Edits to a minibinder against a gammaproteobacterial DUF192 protein

The target is a DUF192 domain-containing protein from Gammaproteobacteria.

Target sequence: MGRWSSLLALLVATAATADACEPAESLMQLPETQIVLENAAGTRHNIMVRVATGREARATGFQGVCPDVVRDMAILFIFPGQYFGSFHMHNVLAPLDIAFADESGRVLAVKTMALYQPGQTSPTYEPGGPFVYALEAAAGRLRMLLGGSLGGRLLVPQGARQ

Starting binder sequence: NPKLSKDQWRYDADEVDDVEGEVTPETVKELLKKIKKLLKKLKEKIKAGGSDTERDKKKYKFYKQKYKEYQELYKELLKEEKKKQ

Folding the sequences together gives this model.
Amino acid sequence: MGRWSSLLALLVATAATADACEPAESLMQLPETQIVLENAAGTRHNIMVRVATGREARATGFQGVCPDVVRDMAILFIFPGQYFGSFHMHNVLAPLDIAFADESGRVLAVKTMALYQPGQTSPTYEPGGPFVYALEAAAGRLRMLLGGSLGGRLLVPQGARQ
Amino acid sequence: NPKLSKDQWRYDADEVDDVEGEVTPETVKELLKKIKKLLKKLKEKIKAGGSDTERDKKKYKFYKQKYKEYQELYKELLKEEKKKQ
Repeated sequence: MGRWSSLLALLVATAATADACEPAESLMQLPETQIVLENAAGTRHNIMVRVATGREARATGFQGVCPDVVRDMAILFIFPGQYFGSFHMHNVLAPLDIAFADESGRVLAVKTMALYQPGQTSPTYEPGGPFVYALEAAAGRLRMLLGGSLGGRLLVPQGARQ
Repeated sequence: NPKLSKDQWRYDADEVDDVEGEVTPETVKELLKKIKKLLKKLKEKIKAGGSDTERDKKKYKFYKQKYKEYQELYKELLKEEKKKQ
């Protein structure tokens, strides 16, 4: 009697765990705008971003968001002034790129942030100085579009800052 | 998720961003308290040393200047409040 009927119940249990990540309804409610990424060579790329200007939206970011949603989305964090702090990867389910920029849009750093496993020392990411903008996208995406940090720029439309 | 505890934020919640919302004597006074607490923590970290010491010194200088700027703003806001009486 080598019937695997009890294994079908295990497959149903694994489907239930697939609902643990979120489809990002809160991110879909954020304003969407086009920004321009200019690399050091002057090459420009238009990307669509969800804009996080409120403290709540910035605090949430990509936390709990399903990896396939992260792949197709970017978040532009806008701080109310110069912010001299760091980002963490707590509760983020996919690796990310982050680009930090000052108020004029000058890129200060581009970093790749690996998944964080609770119980380990939490890495922090920051550009070594104050910034106003942080742009997050799936790992590799911003590094491809901006390269390293020297000479890059974010062109953010004036209306996105409101 | 509007009620995320500060250790669940995507960025360091103990750091200080500028006043969000209305700029009043009360909101600026609360910001000054946060900056003062951060300056105390940074001074302790710098004294303890470590690989982050140069970054912590740079951050201390930045927030010390910000504290001075917000102290002047607080004084101006109190003057304006007094004139309205």

None of these binders has been made or assayed, so all structures and outcomes are computed predictions.

Trial 1 makes p.Arg10Glu and p.Ala13Ser in the binder's N-terminal loop. Binder Arg10 pairs its backbone with target Ala59 and His88, lies against target Gln63, Phe87 and Val92, and forms a salt bridge with target Glu136. Binder Ala13 has no lasting contact. What the pair does, basically, is reduce predicted binding. Neither new residue holds the target, and the pose shifts. The charge reversal is a plausible cause, though this trial cannot separate the edits.

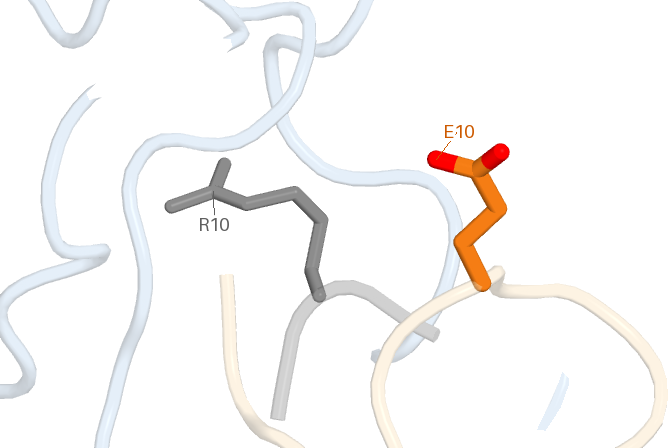
The p.Arg10Glu site, with the old binder overlaid on the new pose, the old side chain gray and the new orange; target residues, blue in close-ups, are too distant to draw. The close-ups each come from a single predicted structure, whose polar contacts are dashed; only those that persist from model to model count as bonds in the text.

Trial 2 applies only p.Arg10Glu to the starting design, removing the same partner of target Glu136. Judged against the running best, it confers diminished predicted binding. The binder sits differently, with its Glu10 hydrogen-bonded to the backbone of target Ser86. An acid probably cannot replace arginine in a site that holds another acid.

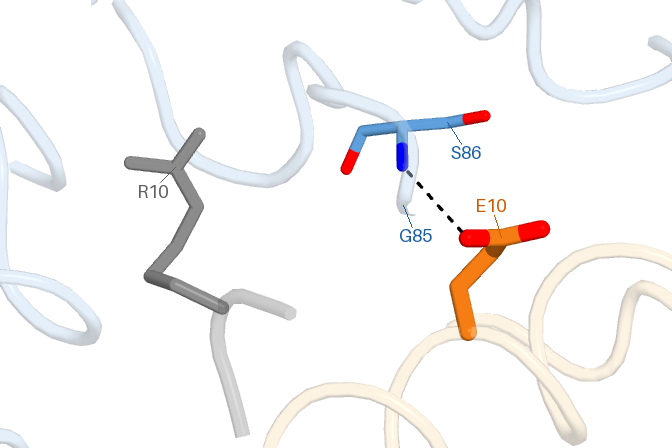
The p.Arg10Glu site near target Gly85 and Ser86, with the old binder overlaid on the new pose.

Trial 3 combines p.Pro2Glu, p.Glu20Gln and p.Arg55Gln. Binder Pro2 grazes target Glu56, binder Glu20 forms salt bridges with target Arg55 and Arg58, and binder Arg55 forms one with target Glu126. For this variant, the modelled interface binds worse. Binder Glu2 finds no steady partner, and both glutamines make only faint contact. Losing salt bridges on two patches may explain the drop.

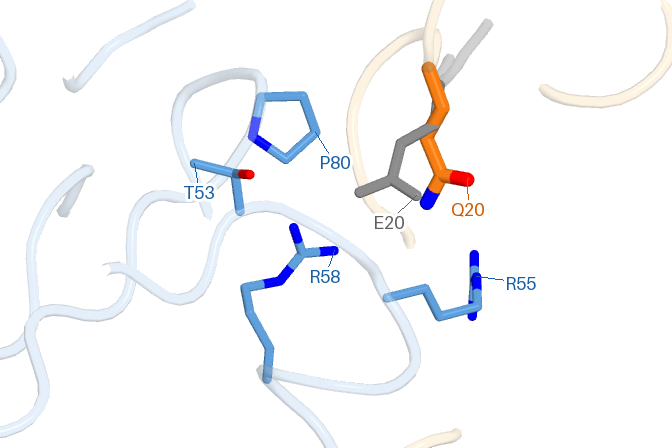
The p.Glu20Gln site with target Thr53, Arg55, Arg58 and Pro80.

Trial 4 makes p.Leu4Ile and p.Lys59Arg. Binder Leu4 rests on target Ala59 and Thr60, and Lys59, in the binder's second helix, rests on target Phe84. Against the target, this form is predicted to perform on a par with the running best, which remains the starting design. Binder Ile4 keeps only target Thr60, while binder Arg59 adds a hydrogen bond to the backbone of target Phe84. Small gains and losses may cancel.

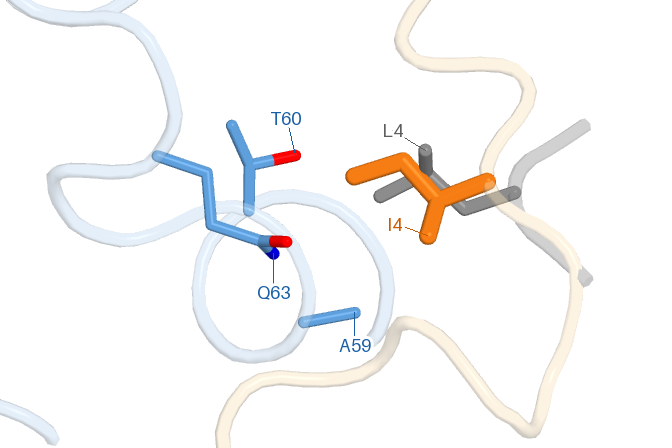
The p.Leu4Ile site with target Ala59, Thr60 and Gln63.

Trial 5 makes p.Glu15Gly, where the loop glutamate leans on target Tyr83 and Gly85. Taken alone, this edit is expected to give tighter binding than the running best, and it is carried forward. The glycine only brushes target Tyr83 and Phe84, so its contacts do not explain the gain. It may let the loop turn more easily or relieve crowding among the binder's acids.

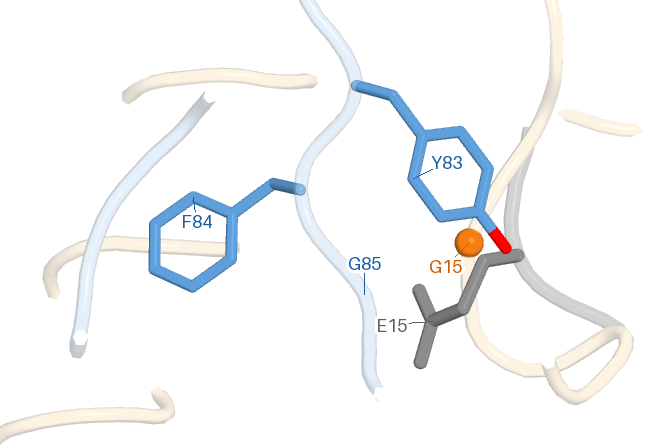
The p.Glu15Gly site with target Tyr83, Phe84 and Gly85.

Trial 6 combines p.Asp12Thr, p.Lys59Glu and p.Lys66Gly. Binder Asp12 hydrogen-bonds to target Tyr83 and Ser86, binder Lys59 lies on target Phe84, and binder Lys66 bonds to the backbone of target Gln82. Computationally, this binder compares very unfavorably with the running best. Binder Thr12 keeps the backbone bonds and binder Glu59 still meets target Phe84, but the glycine holds nothing. The lost bond, a helix loosened by glycine and a new acid near target Glu126 could each contribute.

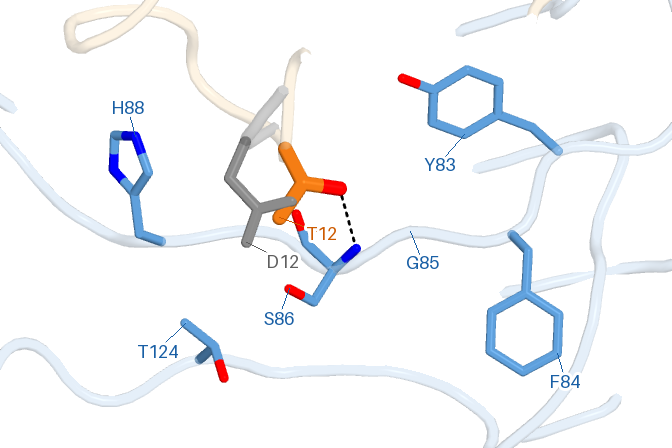
The p.Asp12Thr site with target Tyr83, Phe84, Gly85, Ser86 and His88.

Trial 7 makes p.Asp17Val and p.Lys59Val. Binder Asp17 forms salt bridges with target Arg55 and Arg58, and binder Lys59 covers target Phe84. What these edits do is sharply reduce predicted binding. Binder Val17 only skims target Gln82, binder Val59 loses contact, and neighboring helix residues lose hydrogen bonds to the target. Short, uncharged valine probably replaces neither the acid's charge nor the lysine's reach.

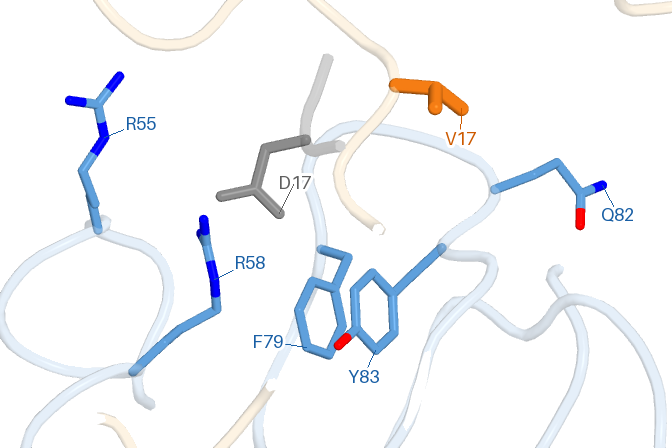
The p.Asp17Val site with target Arg55, Arg58, Phe79, Gln82 and Tyr83.

Trial 8 makes p.Tyr11Glu. This loop tyrosine hydrogen-bonds to target Arg58 and nestles among target Phe79, Tyr83 and Phe87. Judged against the running best, the edit confers no clear change in predicted binding and is not kept. The glutamate merely grazes target Arg55, and binder Arg10 loses its hold on target Phe87, His88 and Val92. The contacts do not explain why so much loss is tolerated.

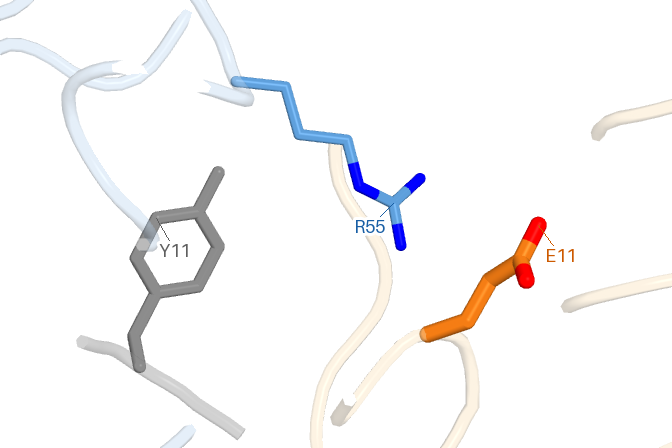
The p.Tyr11Glu site near target Arg55, with the old binder overlaid on the new pose.

Trial 9 pairs p.Trp9Asn with p.Tyr11Arg. Binder Trp9 lies against target Arg55 and Ala59, and binder Tyr11 occupies the target's aromatic cluster. For this variant, the modelled interface binds better, and both edits are carried forward. Binder Asn9 bonds through its backbone to target Gln63. Binder Arg11 takes over the former role of binder Arg10, including backbone pairing with target Ala59 and His88 and the salt bridge to target Glu136. Binder Arg10 moves beside the like-charged target Arg55 and Arg58. The loop appears to slide by one residue into a better fit, though neither edit can be credited alone.

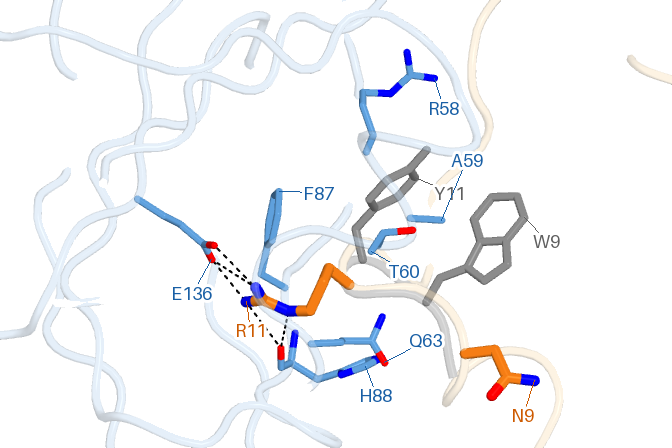
The p.Tyr11Arg and p.Trp9Asn sites with target Ala59, Gln63, Phe87, His88 and Glu136.

Trial 10 combines p.Pro2Asp, p.Arg10Glu and p.Asp14Glu. Binder Pro2 has no steady contact, binder Arg10 lies on target Arg55 and Ala59, and binder Asp14 hydrogen-bonds to target Ser86. Against the target, this form performs about as well as the running best in the prediction and is not kept. Binder Asp2 stays free, binder Glu10 retains target Ala59 and His88, and binder Glu14 loses the serine bond. Relief of charge repulsion may offset that loss.

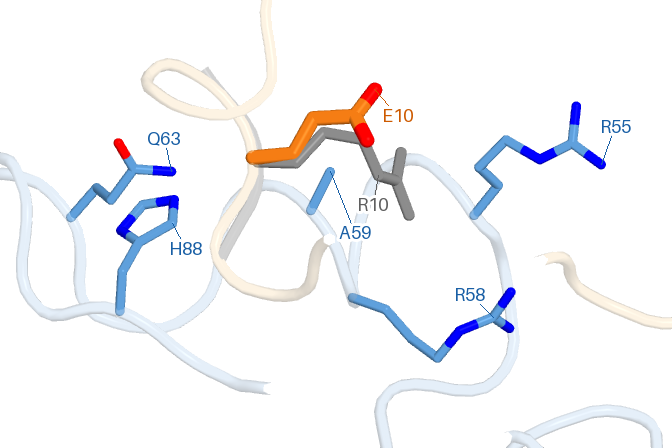
The p.Arg10Glu site with target Arg55, Arg58, Ala59, Gln63 and His88.

Trial 11 makes p.Asp14Glu and p.Asp17Pro. Binder Asp14 bonds to target Ser86, and binder Asp17 pairs with target Arg55 and Arg58. Taken as a whole, the variant is expected to bind far less tightly than the running best. Neither new residue keeps a steady contact, and binder Ala13 loses backbone bonds to target Tyr83 and Ser86. Since p.Asp14Glu is tolerated alongside other edits in trial 10, suspicion falls on the proline, which removes a charge and constrains the loop, but it is not tested alone.

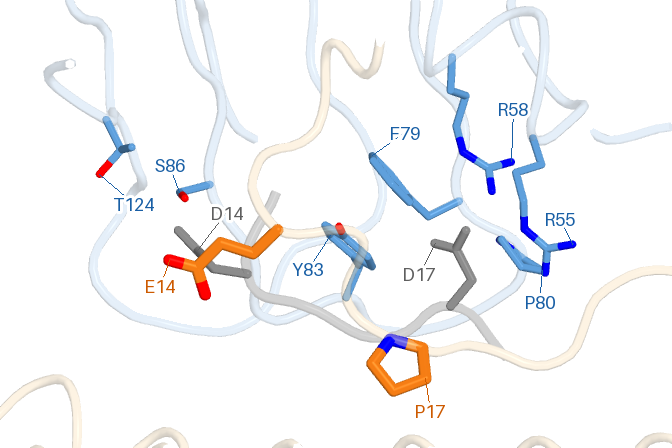
The p.Asp14Glu and p.Asp17Pro sites with target Arg55, Arg58, Pro80, Tyr83 and Ser86.

Trial 12 makes p.Gln8Glu and p.Lys58Arg. Binder Gln8 touches target His90, while binder Lys58 lies on target Phe84 and bonds to the backbone of target Gly128. Computationally, this design binds comparably to the running best and is set aside. Binder Glu8 loses its contact, which seems dispensable, and binder Arg58 does the same work as the lysine.

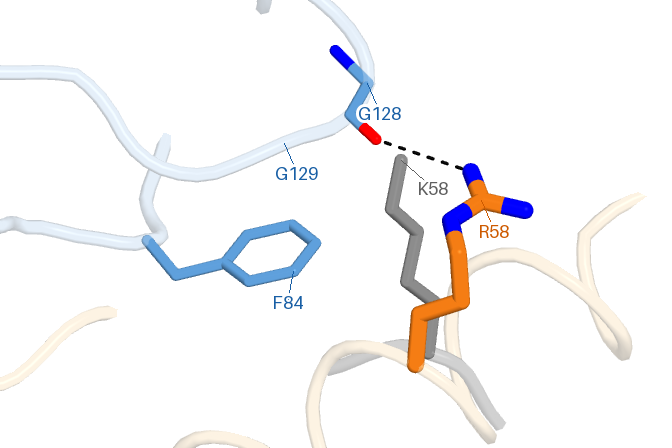
The p.Lys58Arg site with target Phe84, Gly128 and Gly129.

Trial 13 makes p.Lys34Glu in the binder's first helix, where the lysine sits near the like-charged target Arg55. What the edit does, basically, is leave predicted binding as it was, and it is not kept. The glutamate forms no lasting contact, suggesting that this position is too peripheral for its charge to matter much.

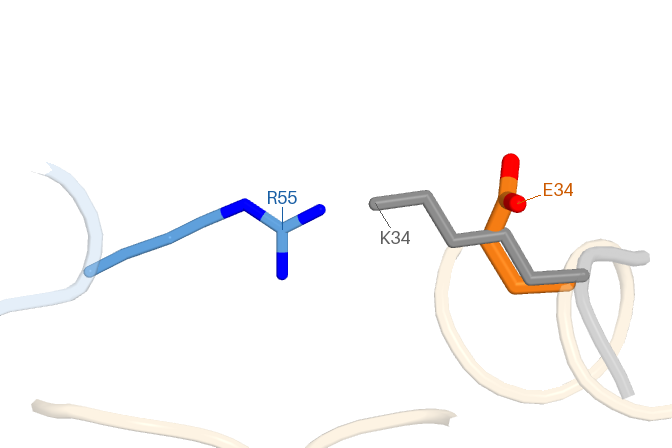
The p.Lys34Glu site with target Arg55.

Trial 14 combines p.Arg10Glu, p.Asp12Pro and p.Arg55Leu. Binder Arg10 sits by target Arg55 and Arg58, binder Asp12 lies among target Phe79, Tyr83 and Phe87, and binder Arg55 touches target Phe84 and pairs with target Glu126. Judged against the running best, the set confers improved predicted binding and is carried forward. Binder Glu10 forms a salt bridge with target Arg55, and binder Pro12 fits against the aromatic cluster. Binder Leu55 rests on target Phe84, Glu126 and Gly128, while binder Lys59 takes up the salt bridge to target Glu126. Better charge matching and nonpolar packing probably help, in unknown shares.

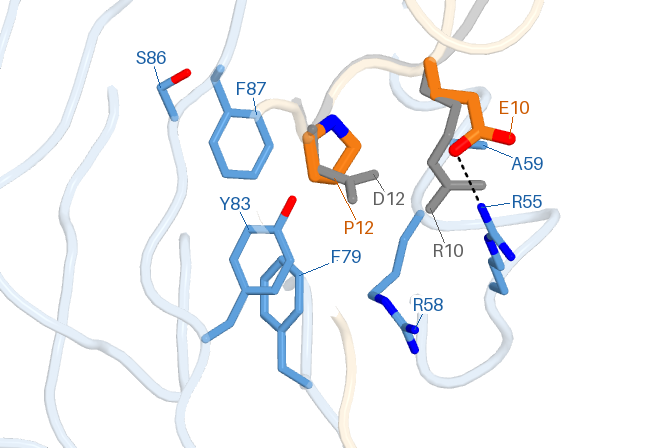
The p.Asp12Pro and p.Arg10Glu sites with target Arg55, Arg58, Phe79, Tyr83 and Phe87.

Trial 15 makes p.Glu20Leu, where the loop glutamate pairs with target Arg58 and rests on target Pro80. For this variant, the modelled interface binds worse. The leucine has no steady contact, and binder Asp18 comes away from target Pro80 and Gly81. The salt bridge probably tethers this end of the loop, consistent with trial 3.

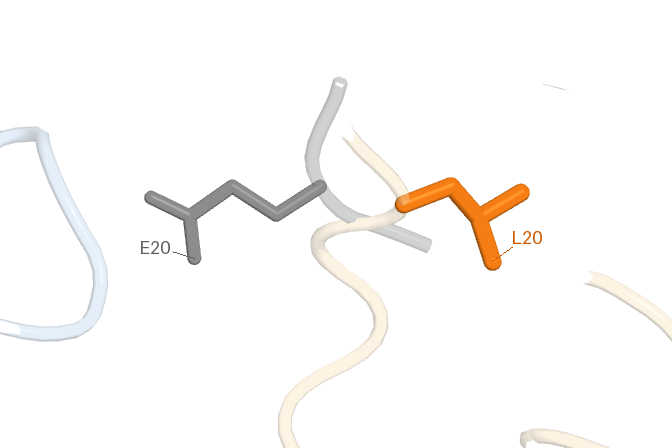
The p.Glu20Leu site, with the old binder overlaid on the new pose and no target residue near enough to draw.

The overall best is the trial 14 design, carrying p.Trp9Asn, p.Arg10Glu, p.Tyr11Arg, p.Asp12Pro, p.Glu15Gly and p.Arg55Leu. Its interface is modelled with confidence, and it is predicted to bind far better than the start.

Final binder sequence: NPKLSKDQNERPADGVDDVEGEVTPETVKELLKKIKKLLKKLKEKIKAGGSDTELDKKKYKFYKQKYKEYQELYKELLKEEKKKQ

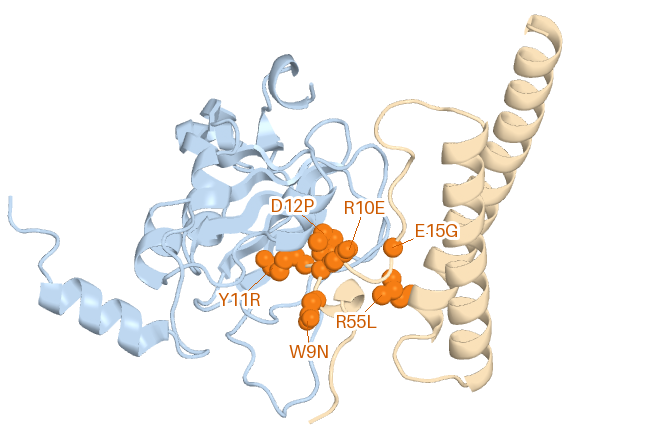
The final complex, with the target pale blue, the binder pale orange and side chains that differ from the start as orange spheres.

Against this target, the predictions favor a loop arginine that reaches target Glu136 while its backbone pairs with target Ala59 and His88. Here that is binder position 11. Glutamate at binder position 10 hurts when it replaces this anchor, but can pair with target Arg55 once its neighbor fills the role. The favored loop also sets a nonpolar proline at 12 against the target's aromatic cluster, has glycine at 15, and keeps acids at 17 and 20 facing target Arg58.

On the binder's second helix, the favored design surrounds target Phe84 with leucine at 55, long basic side chains at 58 and 59, and aromatics at 62 and 63, while lysine at 66 reaches target Gln82. The predictions argue against removing the acid at binder position 20 and, on the evidence of combined edits only, against removing the acid at 17, putting valine or glutamate at 59, or putting glycine at 66.